Minibinder design against a Chryseobacterium DUF4142 protein

A tyrosine on one of the target's helices, with lysines and a leucine nearby, lies under two helices of the starting binder. The target is a DUF4142 domain-containing protein from Chryseobacterium, possibly just one domain of it, and the binder has 67 residues. All structures here are models, and every effect on binding is an estimate that no experiment has checked.

Target sequence: MKSNLFLAQLLLLGLLSCKSEKTANFEKTVTDQEQIASNTLIGKNGYEIQKNQYLIKKNFEGALTSLDQQEQLFNSIIKTLSGLSTDGIKESSPVKTTAIEYYKAMKNLFLIERLSIEQQQQLTFTKDTIKIDKAQDSLLQIDRKKLDLYKVVAEKQSEFQKALKSFNQANNL

Starting binder: RPRRRFTRRELDEILKRARAAKNPEDLIDIMEELLDHAKSPDDEVSIVIYIIESFFLSLLFSRRRRR

Predicted complex (target, then binder):
């Protein structure tokens, strides 16, 4: 009887340690993605910084390459978050869902710049005044759309942070 | 007809406001103000917008709305 109680106690300690490790790994994976995004996009020589430097120099090929790298980054982040298990992890499902929606909104915001680059190329290389006027009007419409996408990103980030706060409280983190 | 150019002093004031912003929504408002005053922004306005977008992303990535 004492050995069965010891085995039950060891099994319970093992289950608690495994559950705590799952929770810690979930939290680390989620927080790592935002640090990766921050460093890779707006850190020193980040893809967003490089894209803007290329555009100032009218190097549209370099800017488009930087955007391809940004797309790969967001796809990788979303894939990583989508693979997370929420089984047995308190309040983790809303964190996973809101994190994925946040990075999808960020992907949409960053990648709309492909449309802007098309119009900036028209402004740089055409001399047809009708095409120039049309490109300027298109850029204004794209910039207005970008403001809407900035608002969506801020809203999705607020939802993600709220879910993360609840998750941290439920898991004493 | 296009609006007049922002003066350097006006752009410096805008950047000062952007640097002081505590949340991403204030930066969205500042970018909207720039777009409302510029029909066809010149290179200086474009650089200011890029800087403000960078501040937006920096605030967004901060969990405590700080560095």

That tyrosine is target Y150. Each step mutates the binder and is compared with the baseline, the best design up to that point.

Step 1. E53D shortens a glutamate that pairs with target K146 and both hydrogen-bonds to and lies against Y150. F61Y adds a hydroxyl to a ring nestled among target E34, A37, S38, I42 and M106. The result is a predicted loss. D53 keeps both polar links but stops packing against Y150 and nears the like-charged target E113, while Y61 retains only E34 and S38. Reduced nonpolar contact at either position could be responsible.

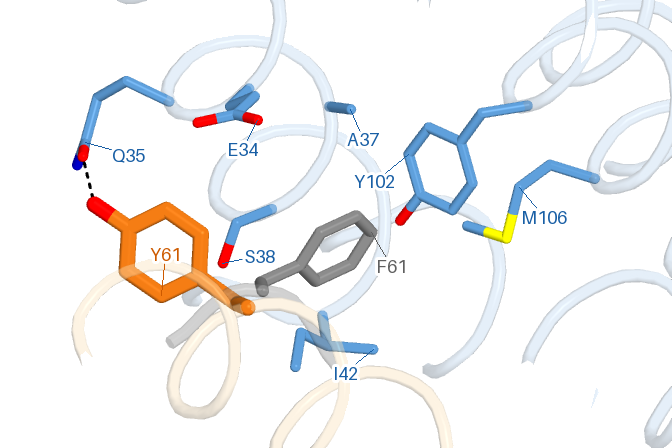
F61Y near target A37, S38, I42 and M106, with the old side chain gray, the new one orange and target residues blue. Only one of the repeated predictions is pictured each time, with dashes for its possible hydrogen bonds; a bond that most other predictions lack is treated as absent in the text.

Step 2. M31A trims a methionine resting on target Y150, and R63Y replaces an arginine with no stable partner. A loss is predicted. Y63 finds target Q157 and Q161, but A31 only grazes L147. The new ring probably does not make up for the cover removed from Y150.

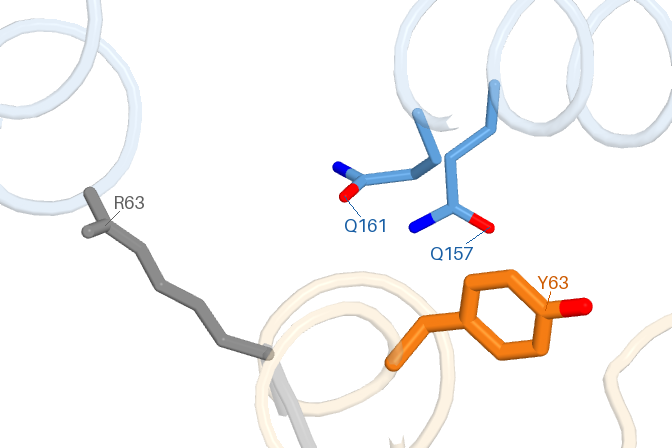
R63Y beside target Q157 and Q161, with the old binder overlaid on the new pose.

Step 3. E25R changes a residue that grazes target A154, and I28V one that lies against Y150 and K151. E53Q removes the charge facing target K146, and F61I removes the ring beside I42 and M106. Together they give a predicted loss, with a shifted pose. V28 keeps its partners, but R25 brings positive charge to target K151, Q53 loses both polar links, and I61 reaches only S38. Any of those three could contribute.

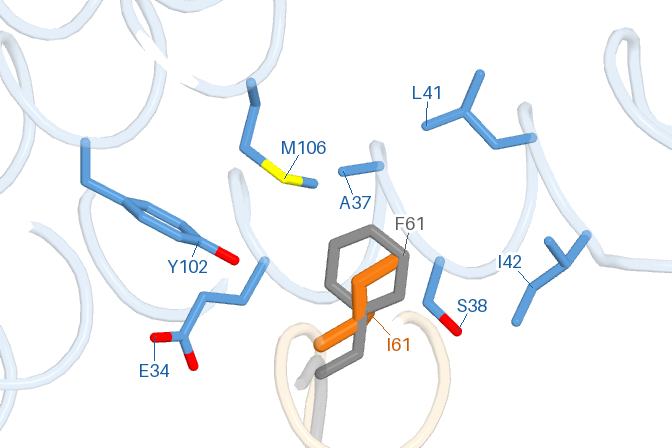
F61I among target A37, S38, L41, I42 and M106.

Step 4. L27V shortens a helix 2 residue that has no lasting contact with the target. This is a predicted gain, and V27 enters the baseline. The valine makes no lasting contact either, although binder R64 now meets target E34 and Q161. The contacts offer no direct explanation, so the effect may come from how the binder's helices sit together.

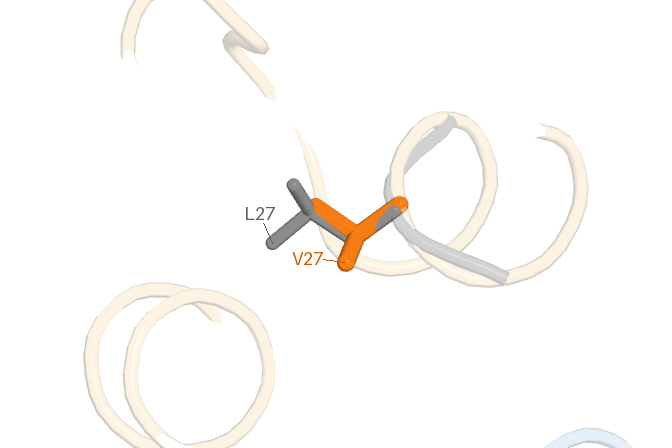
L27V, with no target residue close enough to be drawn.

Step 5. S40K replaces a loop serine touching target Q136, and S46R a serine with no regular partner. Y50R removes a ring lying against target N52, L55 and I56, while F56I changes a residue on Y150. The set brings a predicted gain, and all four are carried forward. K40 pairs with target D137, R46 leans on L139, and R50 pairs with E113 despite nearby K51 and K146. Binder I56 stays on target Y150. The new salt bridges may help, but no mutation can be credited separately.

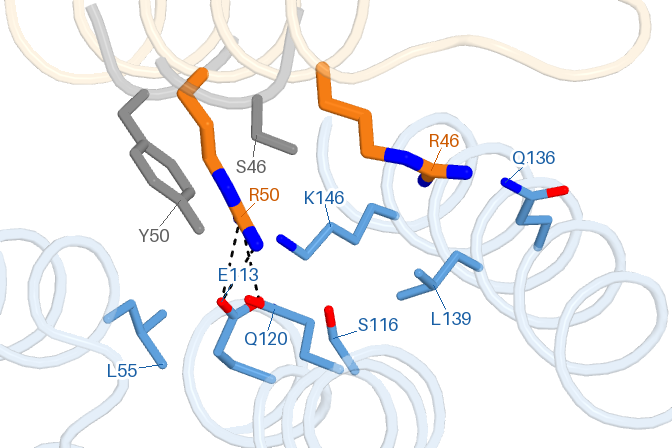
Y50R and S46R near target L55, E113, L139 and K146.

Step 6. E53K, made alone, reverses the charge of the glutamate linked to target K146 and Y150. The models predict a loss. K53 still lies against Y150 and finds target D143, but gives up the hydrogen bond and faces K146 with a like charge. Binder R50 also loses its bridge to target E113. The new ion pair apparently cannot replace the glutamate's network.

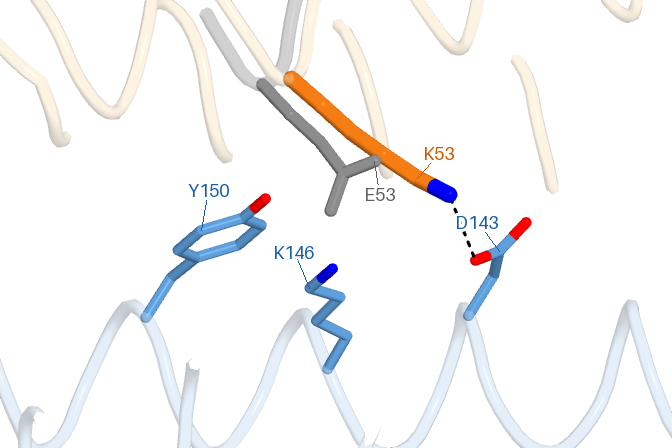
E53K beside target D143, K146 and Y150.

Step 7. L60I alters a leucine against target V153 and A154, and R64Y an arginine against E34. R65Y and R67M replace arginines that skim target Q35 and S38, and L164 and N168, respectively. Predicted binding is about unchanged, so the baseline stays. Y64 spreads over target T31, E34, F160 and L164, and Y65 hydrogen-bonds to the Q35 backbone. I60 loses A154, and M67 has no stable partner. The added aromatic contact either matters little or is offset.

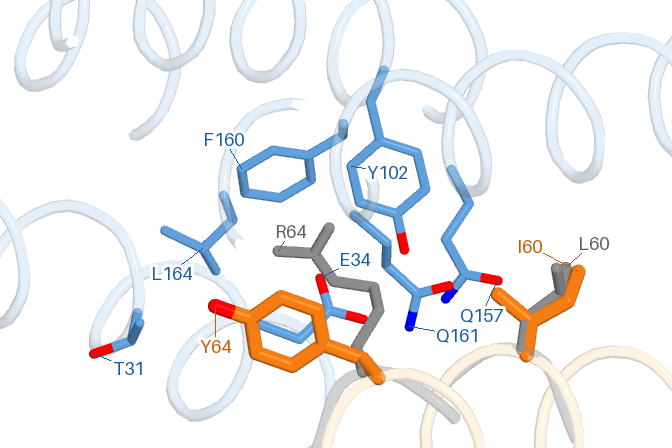
R64Y and L60I near target T31, E34, Q157, F160 and L164.

Step 8. D36S removes a salt bridge to target R144. L60P replaces the leucine that contacts target V153 and A154 and hydrogen-bonds to Q157 through its backbone. F61Y alters the ring against target A37, S38, I42 and M106, and R65F an arginine skimming Q35 and S38. The predicted loss is large. S36 has no partner, P60 hardly reaches Q157, and Y61 keeps only S38 and I42, though F65 finds Q161 and L164. Proline lacks the amide hydrogen a helix needs, so distortion of helix 3 may compound the missing contacts.

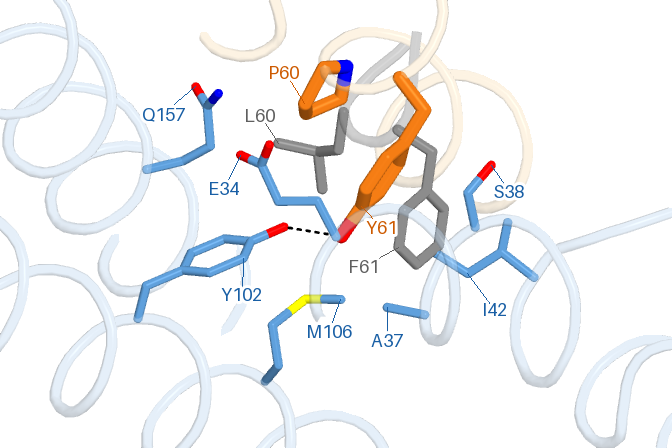
F61Y and L60P near target S38, I42, M106 and Q157.

Step 9. L35V shortens a leucine against target D143, R144 and L147, and R46A removes a side chain touching L139. E53Q neutralizes the partner of target K146, and I56F restores a ring on Y150. The combination comes out as a predicted loss. V35 keeps all its neighbors and F56 adds target V153, while A46 loses contact. Q53 hydrogen-bonds to both K146 and Y150 but cannot form a salt bridge, a plausible though unisolated cause.

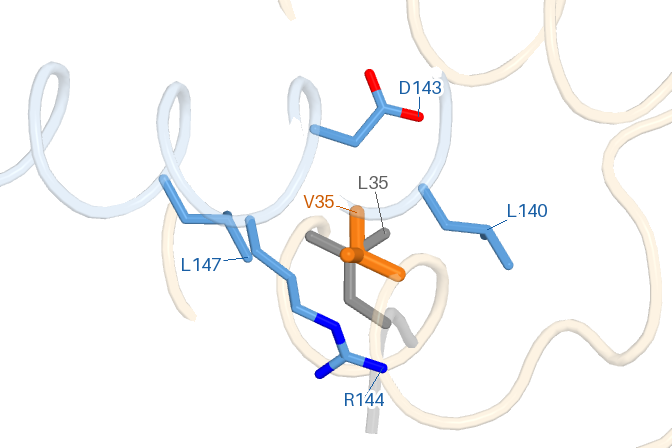
L35V beside target L140, D143, R144 and L147.

Step 10. L35K puts a charge in place of the leucine against target D143, R144 and L147. R50K swaps the arginine paired with target E113. Again the prediction is a loss. K50 preserves the pairing, whereas K35 trades its packing for a hydrogen bond to the D143 backbone. Binder E53 also loses its hydrogen bond to target Y150. Lysine at 35, which leaves the nonpolar L147 less covered, is the likelier cause.

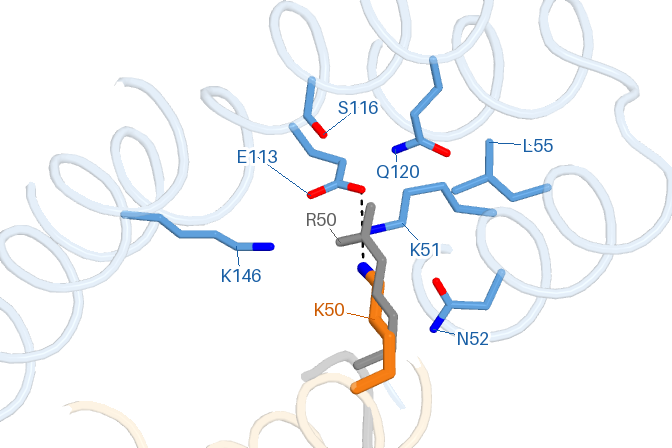
R50K near target K51, E113 and K146.

Step 11. L35V again shortens the leucine against target D143, R144 and L147, this time with R64G, which strips away a side chain touching E34. The pair yields a predicted gain and joins the baseline. V35 holds D143 and L147, and G64 makes only glancing contact. Binder F61 now reaches target F110, and binder R65 hydrogen-bonds to S38. Removing the arginine may let helix 3 settle closer, though the two effects are not separated. Valine at 35 is evidently tolerated, which points to its companions in step 9.

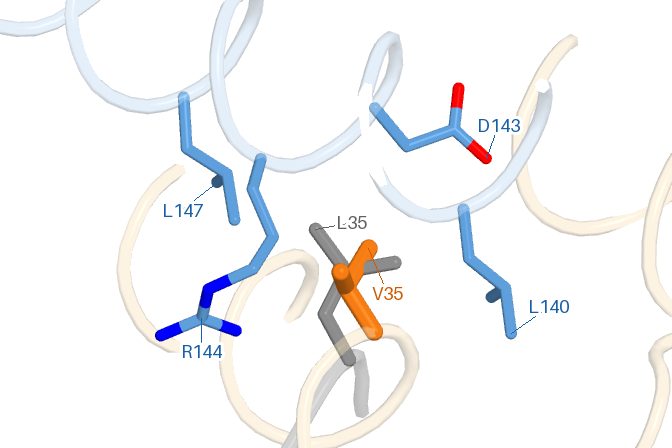
L35V next to target D143, R144 and L147.

Step 12. R50K replaces an arginine that, in this baseline, only brushes target N52, L55, E113 and Q120. R67K changes the terminal arginine paired with target E27. Neither a gain nor a loss is predicted, and neither mutation is kept. K50 bridges to E113, near the like-charged K51 and K146, while K67 has no stable partner. One salt bridge may simply offset the other.

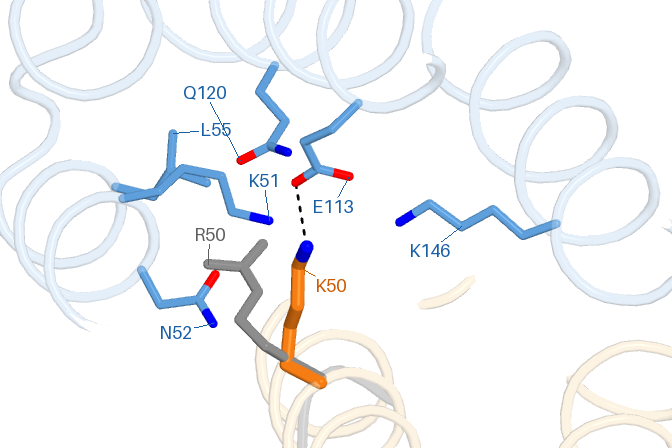
R50K among target K51, N52, L55, E113 and K146.

Step 13. R50K, at the same loosely engaged position, is combined with R65I, which removes a hydrogen bond to target S38. The design is predicted to be about level with the baseline, which stands. K50 again pairs with target E113, and I65 rests against E34 and Q35. Neither position seems to demand arginine.

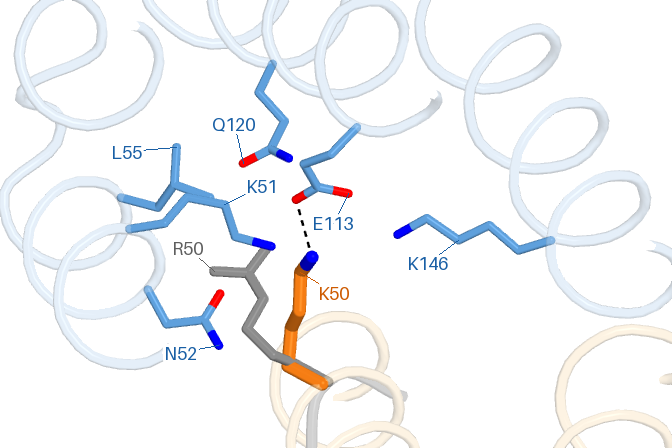
R50K with target K51, E113, Q120 and K146.

Step 14. E32W replaces a glutamate that touches target L147 and pairs with K151. R46E reverses a charge skimming target L123 and L139, R50K recurs near E113, and L57M alters a leucine against E48 and F110. These add up to a predicted loss. W32 contacts R144 and L147 but forfeits the salt bridge, and E46 sits near the like-charged target D143. K50 pairs with E113, and M57 adds Y150 while binder M31 leaves it. The charge changes at 32 and 46 are reasonable suspects.

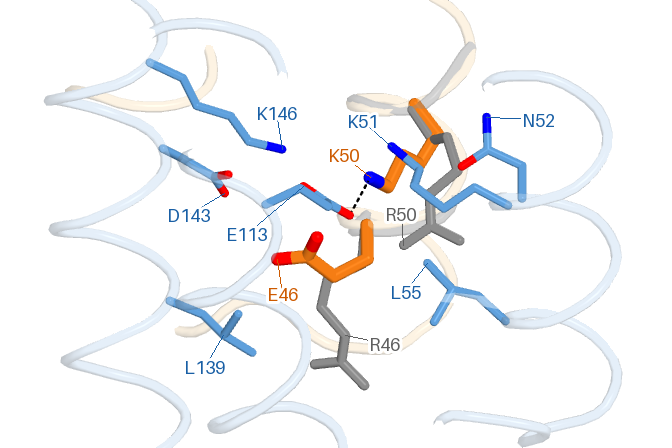
R50K and R46E near target E113, L139, D143 and K146.

Step 15. D36E lengthens the acid paired with target R144, and R67P replaces the arginine paired with target E27. The prediction shows no real change, and the baseline is retained. E36 keeps its salt bridge, while P67 has no lasting contact. Either acid seems to serve at 36, and the terminal bridge appears dispensable, perhaps because chain ends are mobile.

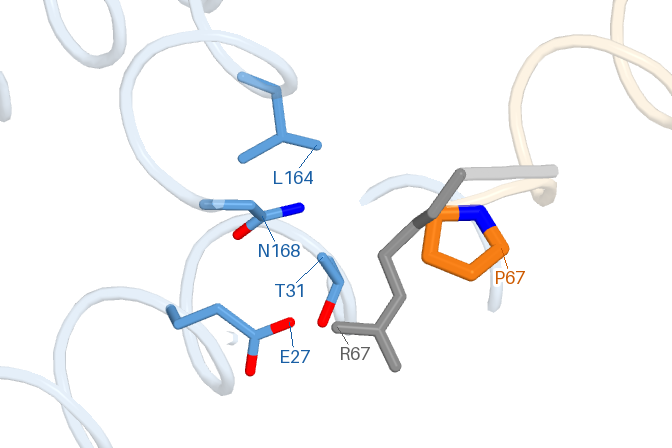
R67P near target E27, T31, L164 and N168.

Step 16. I28Q makes a polar residue of the isoleucine against target Y150 and K151, and I49L changes one that grazes D143. L57W enlarges the leucine against target E48 and F110, and R67Y removes the partner of E27. A large loss is predicted. W57 reaches target I42, M106, L109, F110 and Y150, hydrogen-bonding to the last, but Q28 loses K151, and L49 and Y67 make only faint contact. Binder E32 parts from target K151, and binder L60 from V153 and A154. The bulky indole may prop the helices off the target, although Q28 could share the blame.

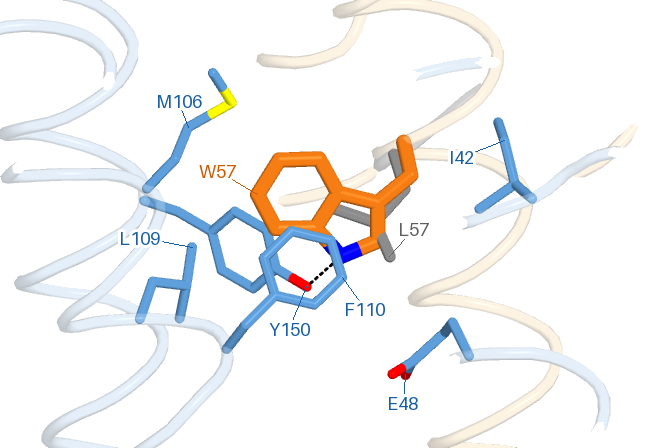
L57W among target I42, M106, L109, F110 and Y150.

Step 17. E53W replaces the glutamate linked to target K146 and Y150, and R63L removes an arginine hydrogen-bonded to Q157 and, through its backbone, Q161. The outcome is a predicted loss. W53 lies against K146, L147 and Y150 and hydrogen-bonds to target D143, while L63 only skims Q157. Binder M31 slips off Y150. Crowding and the missing polar links probably outweigh the added surface.

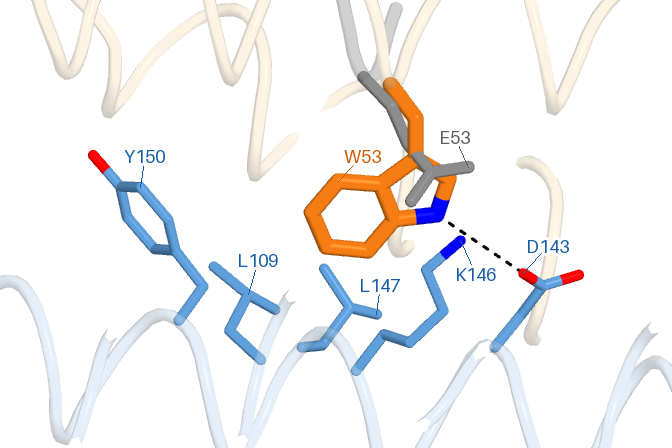
E53W beside target D143, K146, L147 and Y150.

The best design is the baseline from step 11, carrying L27V, L35V, S40K, S46R, Y50R, F56I and R64G. It shows a large predicted gain over the start, and its interface is modeled with confidence.

Final binder: RPRRRFTRRELDEILKRARAAKNPEDVIDIMEELVDHAKKPDDEVRIVIRIIESFILSLLFSRGRRR

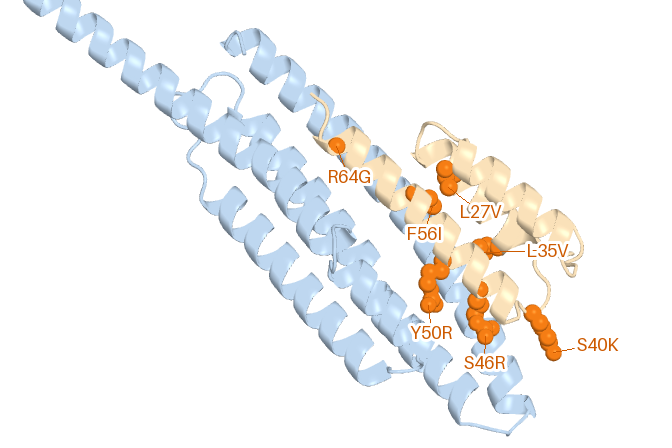
The final complex, with the target pale blue, the binder pale orange and side chains that differ from the start as orange spheres.

The predictions favor a binder that surrounds target Y150 and L147 with moderately sized nonpolar side chains: I28, M31, V35 and I56. Glutamate is preferred at binder position 53, where it pairs with target K146 while hydrogen-bonding to and packing against Y150. Every design that replaces it shows a predicted loss, though only lysine is tested alone. Further along helix 3, the models favor L57 against target F110, L60 against V153 and A154, and F61 in the pocket lined by A37, L41, I42, M106 and F110.

Around this core, the favored design places acids at 32 and 36 opposite target K151 and R144, and lysine at 40 near target D133. Binder positions 50, 65 and 67 look permissive, and 64 needs no side chain. On the evidence of combined mutations, the predictions argue against proline at 60, tryptophan at 57, lysine at 35, tyrosine or isoleucine at 61, and added bulk that displaces existing contacts around Y150.